# Mutating a nanobody against a rhodanese-like domain

The surface covered by this nanobody (VHH) combined strands, loops and helical edges of a rhodanese-like domain-containing protein from Hymenobacter. It offered hydrophobic side chains alongside polar and positively charged ones.

Target sequence: MVVLDVRTPEEFSTGHLRGAQNLNFRDPNFPSLLAGLDTTKTYVLYCASGNRSGKASVLMQEKGFRKLVNAGAYKDLKAAGVKTE

Starting nanobody: QVQLVESGGGLAKPGGSLRLSCVATGTSFILFSPGWYRQAPGKDRELVAEISSRRRTYYADSVKGRFTISRDDAKNAVYLQMSDLKSEDTAVYYCNINMIGLEELRLREYVYWGQGTRVTVSS

In silico complex, binder last:
């Protein structure tokens, strides 16, 4: 399982879920960056509001990723008790 | 703790139909893509069908057009309607749920399997 924070590096640096990998959805190369990922793993995506993570999950599904979870907004996950750093 | 209860298996004749049911307690399907797997004697367990929380479906080529997966989130249930059954469909069928939960302040993936329900297709 991989937790993807699809926010900008600036947003990520101000606080993120512990152990999350940053993969910036707004990066023009985002589709190419997906080619380095194992399509058989489970990916849990989040962003600031859930909008970018929703769009990222649709694109990843089109590229053959099958186990995708849009976990929504960082602030809601933090409020639910997920550890941050 | 999540428990999966499967039902609906049994004996069918070629061309017949069965409907498998899987009911989950202690979890929600909103964060999971529940699925059905099967294992025939002497073979590896294989994916049969999967349905996402956005209700996108995936089927093994061997069952496309004959089997239909569906979900009922109000009942925490997932179903496999099997039609035009063939002897090759004989197997133990397993419901599978991948759940994302919170443990020790961390997101964790949990995998739950049903106990299995036998489907036998013979004349």
């Amino acid at each position: 399982m991989v937790v993807l924070d699809v926010r900008t590096p600036e947003e990520f640096s101000t606080g993120h879920l512990r152990g999350a990998q940053n993969l910036n959805f707004r990066d023009p190369n985002f589709p190419s960056l997906l080619a380095g990922l194992d399509t058989t793993k489970t990916y849990v995506l989040y962003c600031a509001s859930g909008n970018r993570s929703g769009k990222a999950s649709v694109l990843m599904q089109e590229k053959g990723f099958r186990k995708l979870v849009n976990a929504g907004a960082y602030k809601d996950l933090k409020a639910a008790g997920v550890k941050t750093e | 703790q999540v428990q999966l209860v499967e039902s609906g298996g049994g004996l069918a004749k070629p061309g017949g139909s069965l409907r498998l049911s899987c009911v989950a307690t202690g979890t929600s399907f909103i964060l999971f893509s529940p699925g059905w797997y099967r294992q025939a004697p002497g073979k590896d367990r294989e994916l049969v069908a999967e349905i996402s929380s956005r209700r996108r479906t995936y089927y093994a080529d061997s069952v496309k057009g004959r089997f239909t997966i569906s979900r009922d989130d109000a009942k925490n249930a997932v179903y496999l309607q099997m039609s035009d059954l063939k002897s090759e469909d004989t197997a133990v069928y397993y419901c599978n749920i991948n759940m994302i939960g919170l443990e020790e302040l961390r997101l964790r993936e949990y995998v739950y399997w049903g106990q299995g329900t036998r489907v036998t297709v013979s004349s």

Every structure, gain, loss and tie described here was computed rather than measured. Residues are numbered sequentially along each chain, not by an antibody scheme. In each round, a script mutated the reference, meaning the best design so far.

Initially, the binder's CDR2 faced target Q61 and R66, while its CDR3 reached target M1, T42, V44, V69 and the G81–K83 loop.

## Round 1: S28P/L105G/L107F

The calculation disfavored S28P/L105G/L107F. In the reference, binder L105 lay against target K83 and shared a backbone hydrogen bond with it, binder L107 touched target V82, and binder S28 had no stable contact. The variant could not be placed reliably, so contacts could not identify the cause.

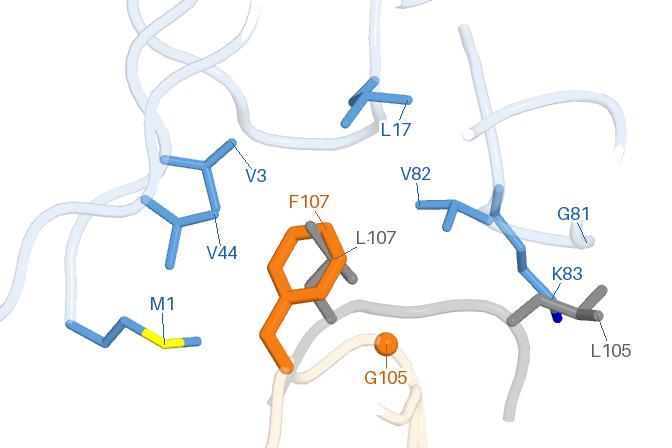
Binder L107F and L105G near target V3, V82 and K83, with old side chains gray, new ones orange and target residues blue. These views use one predicted model apiece and draw its polar contacts as dashes; the discussion ignores those that don't recur across predictions.

## Round 2: L31I/E50N/I100M

L31I/E50N/I100M was strongly disfavored. Binder E50 had formed a salt bridge with target R66, which neutral asparagine cannot reproduce. Binder I100 had rested on target V44 and V69, while binder L31 had no lasting contact. Losing the charge pair was a plausible cost, although the variant's position was too uncertain to tell.

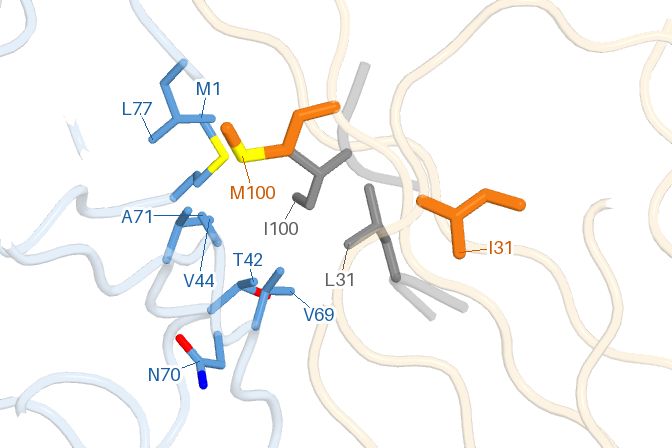
Binder I100M and L31I with target T42, V44 and V69.

## Round 3: R54S/I100V/L107D

R54S/I100V/L107D was also heavily disfavored, and no dependable complex emerged. Binder R54 had only grazed target S57, V58 and Q61. Valine shortened the binder side chain facing target V44 and V69, and aspartate replaced a leucine beside target V82. A charge on that greasy surface may have been costly.

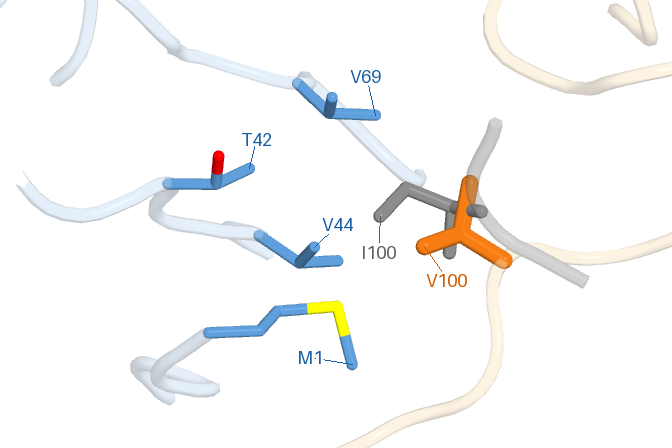
Binder I100V beside target V44 and V69.

## Round 4: E50Y/I100W/L102F

The calculation came down firmly against E50Y/I100W/L102F. The mutations removed the acid paired with target R66 and enlarged the side chains that had met target V44/V69 and G81/V82. Crowding and charge loss were both possible, but no reliable arrangement was available to distinguish them.

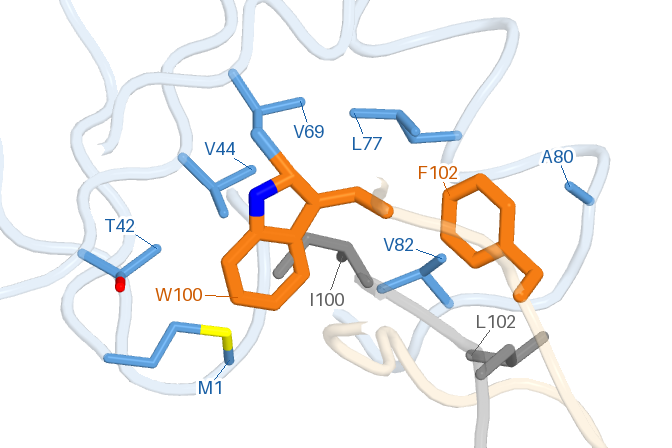
Binder I100W and L102F with target V44, V69 and V82.

## Round 5: Y58W/L107F/E109T

Y58W/L107F/E109T was disfavored by a wide margin. Binder Y58 had leaned on target R66, and binder L107 on target V82. Binder E109 had touched target M1 and hydrogen-bonded to target T42, a reach that the shorter threonine might lack. The variant's placement was unresolved, and the starting design remained the reference.

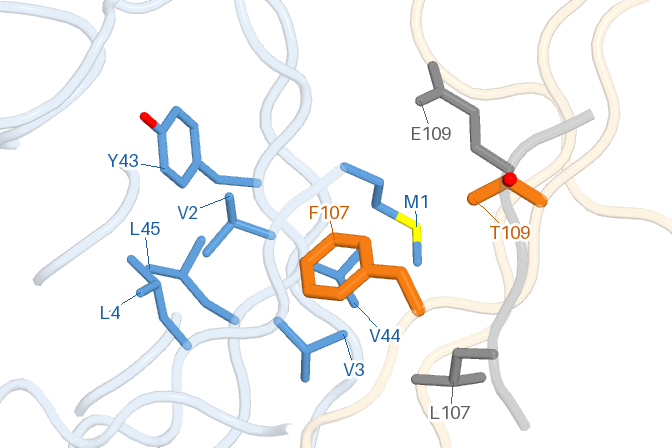
Binder L107F and E109T near target M1, V3 and V44, with the variant overlaid on the earlier design's pose.

## Round 6: L105G/R106F

The calculation favored L105G/R106F. Binder G105 gave up leucine's side-chain contact with target K83 but kept the backbone hydrogen bond. Binder R106 had lacked a regular partner, whereas F106 lay against target R18 and K83. An aromatic ring suits the long hydrocarbon stems and positive ends of these residues, while arginine risks repulsion. That probably helped, although neither mutation was tested alone. Both entered the reference.

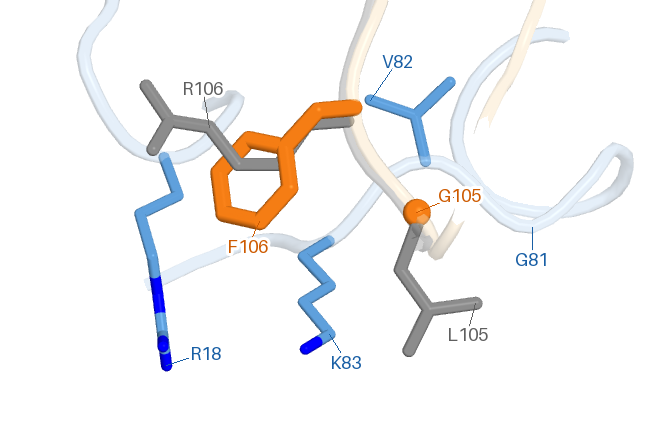
Binder L105G and R106F beside target R18 and K83.

## Round 7: F32L/G105P

F32L/G105P was sharply disfavored. In the new reference, binder F32 contacted target T42, K67 and V69, and leucine offered them a smaller surface. Proline restricts the backbone and has no amide hydrogen, so it may have disturbed the bond between binder position 105 and target K83. Without a trustworthy complex, this remained an inference.

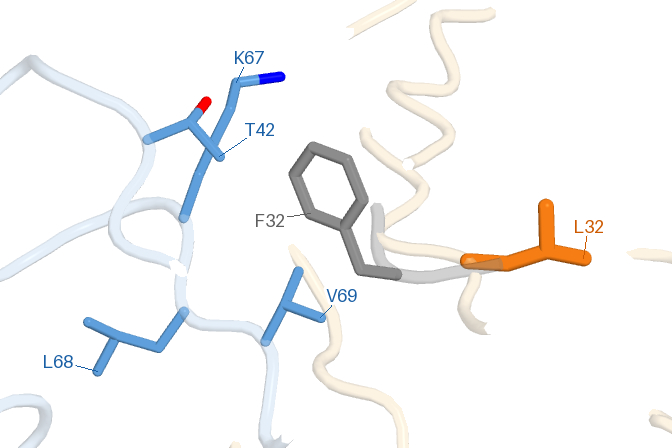
Binder F32L near target T42, K67 and V69.

## Round 8: F32K/I100M

With F32K/I100M, the calculation disfavored the variant. Lysine put a positive charge where the binder's ring had touched target K67, and flexible methionine replaced the branched isoleucine against target V44 and V69. Either could have hurt, but the binding arrangement was uncertain.

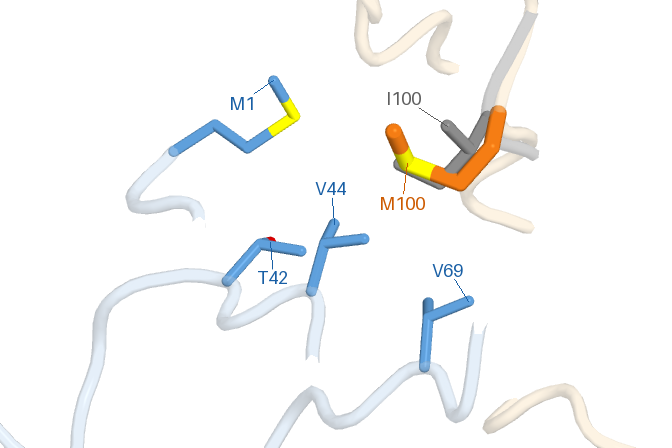
Binder I100M with target T42, V44 and V69.

## Round 9: E50Y/Y58F/F106W/L107Q

E50Y/Y58F/F106W/L107Q was strongly disfavored and yielded no credible placement. It changed both binder residues that had met target R66, removing a charge and a hydroxyl. It also enlarged the ring facing target R18 and K83 and put a polar amide where leucine had touched target V82. The individual effects could not be separated.

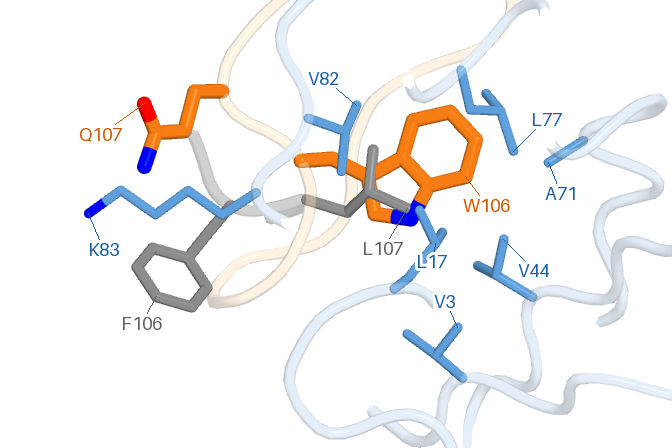
Binder F106W and L107Q near target V3, V82 and K83.

## Round 10: S33L/S52T/R54L

S33L/S52T/R54L was favored by the calculation. Binder L33 reached target K67, which serine had not consistently done. Binder T52 turned a glancing contact with target Q61 into a hydrogen bond. Binder R54 had been touching target V58 and Q61, and L54 covered target S57 as well. Leucine plausibly suited this helix face by covering it without burying a charge. All three mutations were carried forward, and they shared the credit.

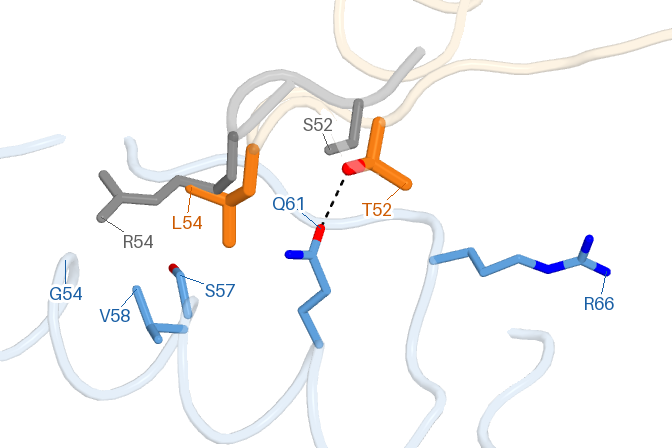
Binder R54L and S52T with target S57, V58, Q61 and R66.

## Round 11: F32W/L54V/R56Q/E109L

The calculation heavily disfavored F32W/L54V/R56Q/E109L. The binder shifted, and W32 held none of phenylalanine's contacts with target T42, K67 and V69. Binder V54 left the helix for target N70, and binder position 56 moved from target Q61 to V58. Binder L109 touched target M1 but could not keep the hydrogen bond to target T42.

Unmutated residues suffered too. The salt bridge from binder E50 to target R66 disappeared, as did hydrogen bonds from binder T52 to target Q61 and binder S53 to the target L68 backbone. A new contact between binder L107 and target V3 apparently could not compensate.

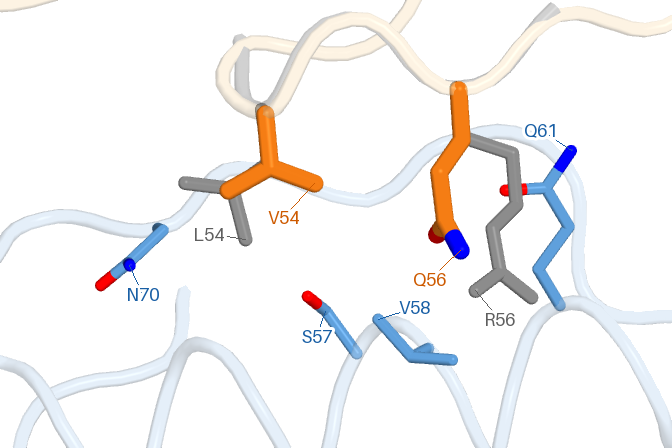
Binder L54V and R56Q near target V58, Q61 and N70, with the old binder overlaid on the new pose.

## Round 12: L33E/E50Y/G105A

L33E/E50Y/G105A was markedly disfavored, with no settled binding position. Glutamate at binder position 33 might have paired with target K67, but tyrosine removed the acid facing target R66. Alanine added a methyl group where the binder backbone bonded to target K83. Every variant lacking binder E50 had fared badly, though always with other mutations present.

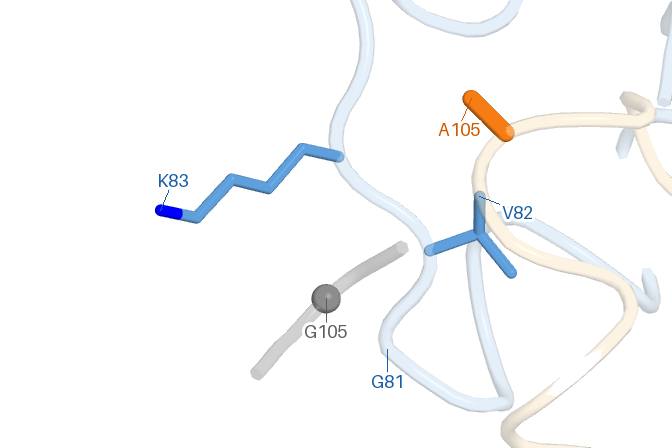
Binder G105A beside target G81, V82 and K83, with the variant overlaid on the earlier design's pose.

## Round 13: Y58N/I100V/L102I/E104G

The calculation favored Y58N/I100V/L102I/E104G, which became the reference. Binder N58 gave up tyrosine's contact with target R66, while the smaller V100 still met target V44 and V69. Binder I102 kept target V82 and exchanged target G81 for A80. Binder position 104 only brushed target K83, before and after.

Binder L107 also gained target V3, so CDR3 may have settled better onto the hydrophobic strands. I100V had been part of the losing variant in round 3, a reminder that a combination's failure does not condemn each member.

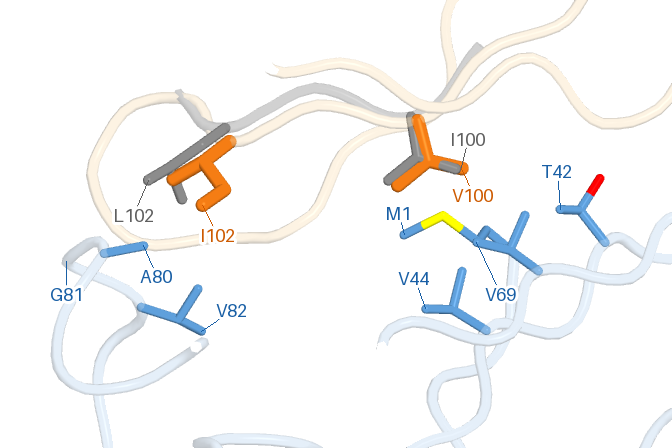
Binder I100V and L102I with target V44, V69, A80 and V82.

## Round 14: F32W/L33I/S53P

F32W/L33I/S53P was disfavored by a large margin. The binder moved, and W32 again lost the contacts with target T42, K67 and V69, although binder I33 still reached target K67. Binder P53, with neither a hydroxyl nor an amide hydrogen, merely skimmed target L68, whose backbone serine had hydrogen-bonded.

Binder V100 gained target M1, but binder I30, T52 and L54 lost contact with target V69, R66 and S57, respectively. Both F32W variants had shifted, suggesting that tryptophan was too bulky there.

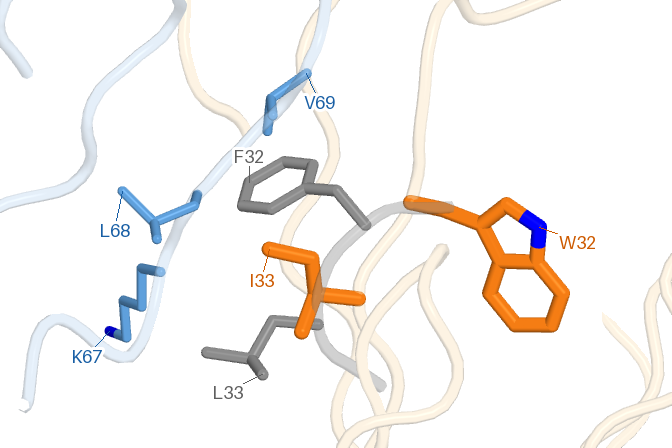
Binder F32W and L33I near target K67, L68 and V69, with the old binder overlaid on the new pose.

## Round 15: F32A/N98L/E109D

F32A/N98L/E109D was favored and carried forward. Binder A32 traded phenylalanine's contacts for faint ones with target R66, L68 and V69. Binder L98 reached target K67, which asparagine had not reliably touched, perhaps replacing some of the lost hydrophobic surface. The shorter D109 kept the hydrogen bond to target T42 and also touched target M1.

Binder I102 lost target A80, and binder L107 lost target V82. With gains and losses so mixed, the contacts only partly explained the improvement.

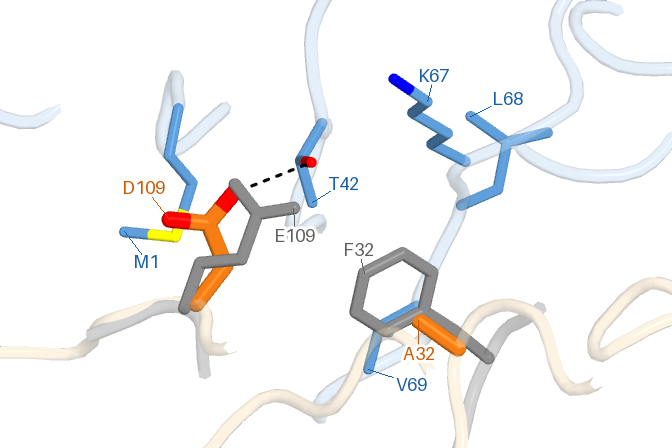
Binder F32A and E109D with target M1, T42, L68 and V69.

## Round 16: S28P/N58K/L107F

The calculation was essentially indifferent to S28P/N58K/L107F, and the reference was kept. Binder position 28 still had no stable contact, while binder K58 and E50 both gained close contact with target R66. Binder F107 extended leucine's contact with target V3 to target M1, V44, A71 and L77. Placing lysine beside arginine may have offset that gain, but the contacts did not explain the tie.

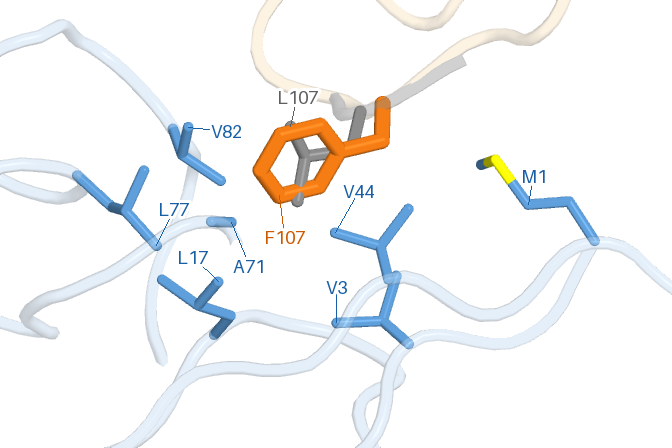
Binder L107F with target M1, V3, V44, A71 and L77.

## The resulting design

The best design came from round 15 and combined the mutations of rounds 6, 10, 13 and 15. The calculation strongly favored it over the start, and its interface was predicted with confidence.

Final nanobody: QVQLVESGGGLAKPGGSLRLSCVATGTSFILALPGWYRQAPGKDRELVAEITSLRRTNYADSVKGRFTISRDDAKNAVYLQMSDLKSEDTAVYYCNILMVGIEGGFLRDYVYWGQGTRVTVSS

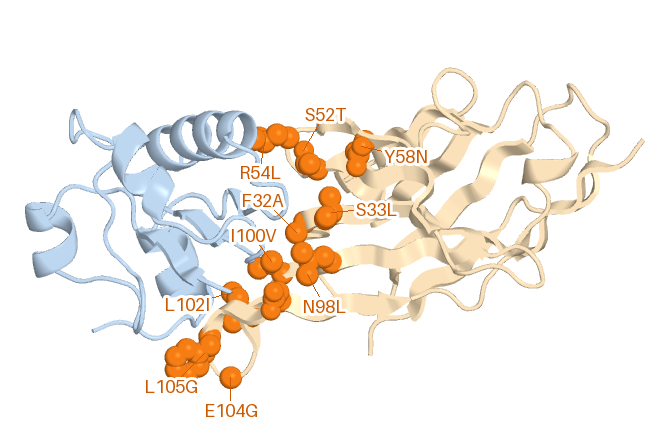
The whole final complex, with the target pale blue, the binder pale orange and side chains that differ from the start as orange spheres.

## What this target wants from a binder

In CDR2, the predictions favored an acid at binder position 50 for target R66, with small hydroxyl residues at 52 and 53 for target Q61 and the L68 backbone. Binder L54 covered the target helix at S57, V58 and Q61, and binder R56 hydrogen-bonded to the target Q61 backbone.

On the hydrophobic surface, they favored aliphatic side chains: binder I30 and V100 for target V69, V100 also for target V44, I102 for target V82 and L107 for target V3. Binder L98 suited the stem of target K67, and binder F106 suited target R18 and K83. Binder G105 held the backbone bond to target K83, and an acid at binder position 109 bonded to target T42.

The predictions argued against replacing binder E50, using tryptophan at 32, methionine or tryptophan at 100, proline at 53 or 105, or polar residues at 107. Because mutations were always combined, these were patterns rather than isolated effects. Overall, the calculation favored designs that added moderate hydrophobic coverage while preserving the polar anchors.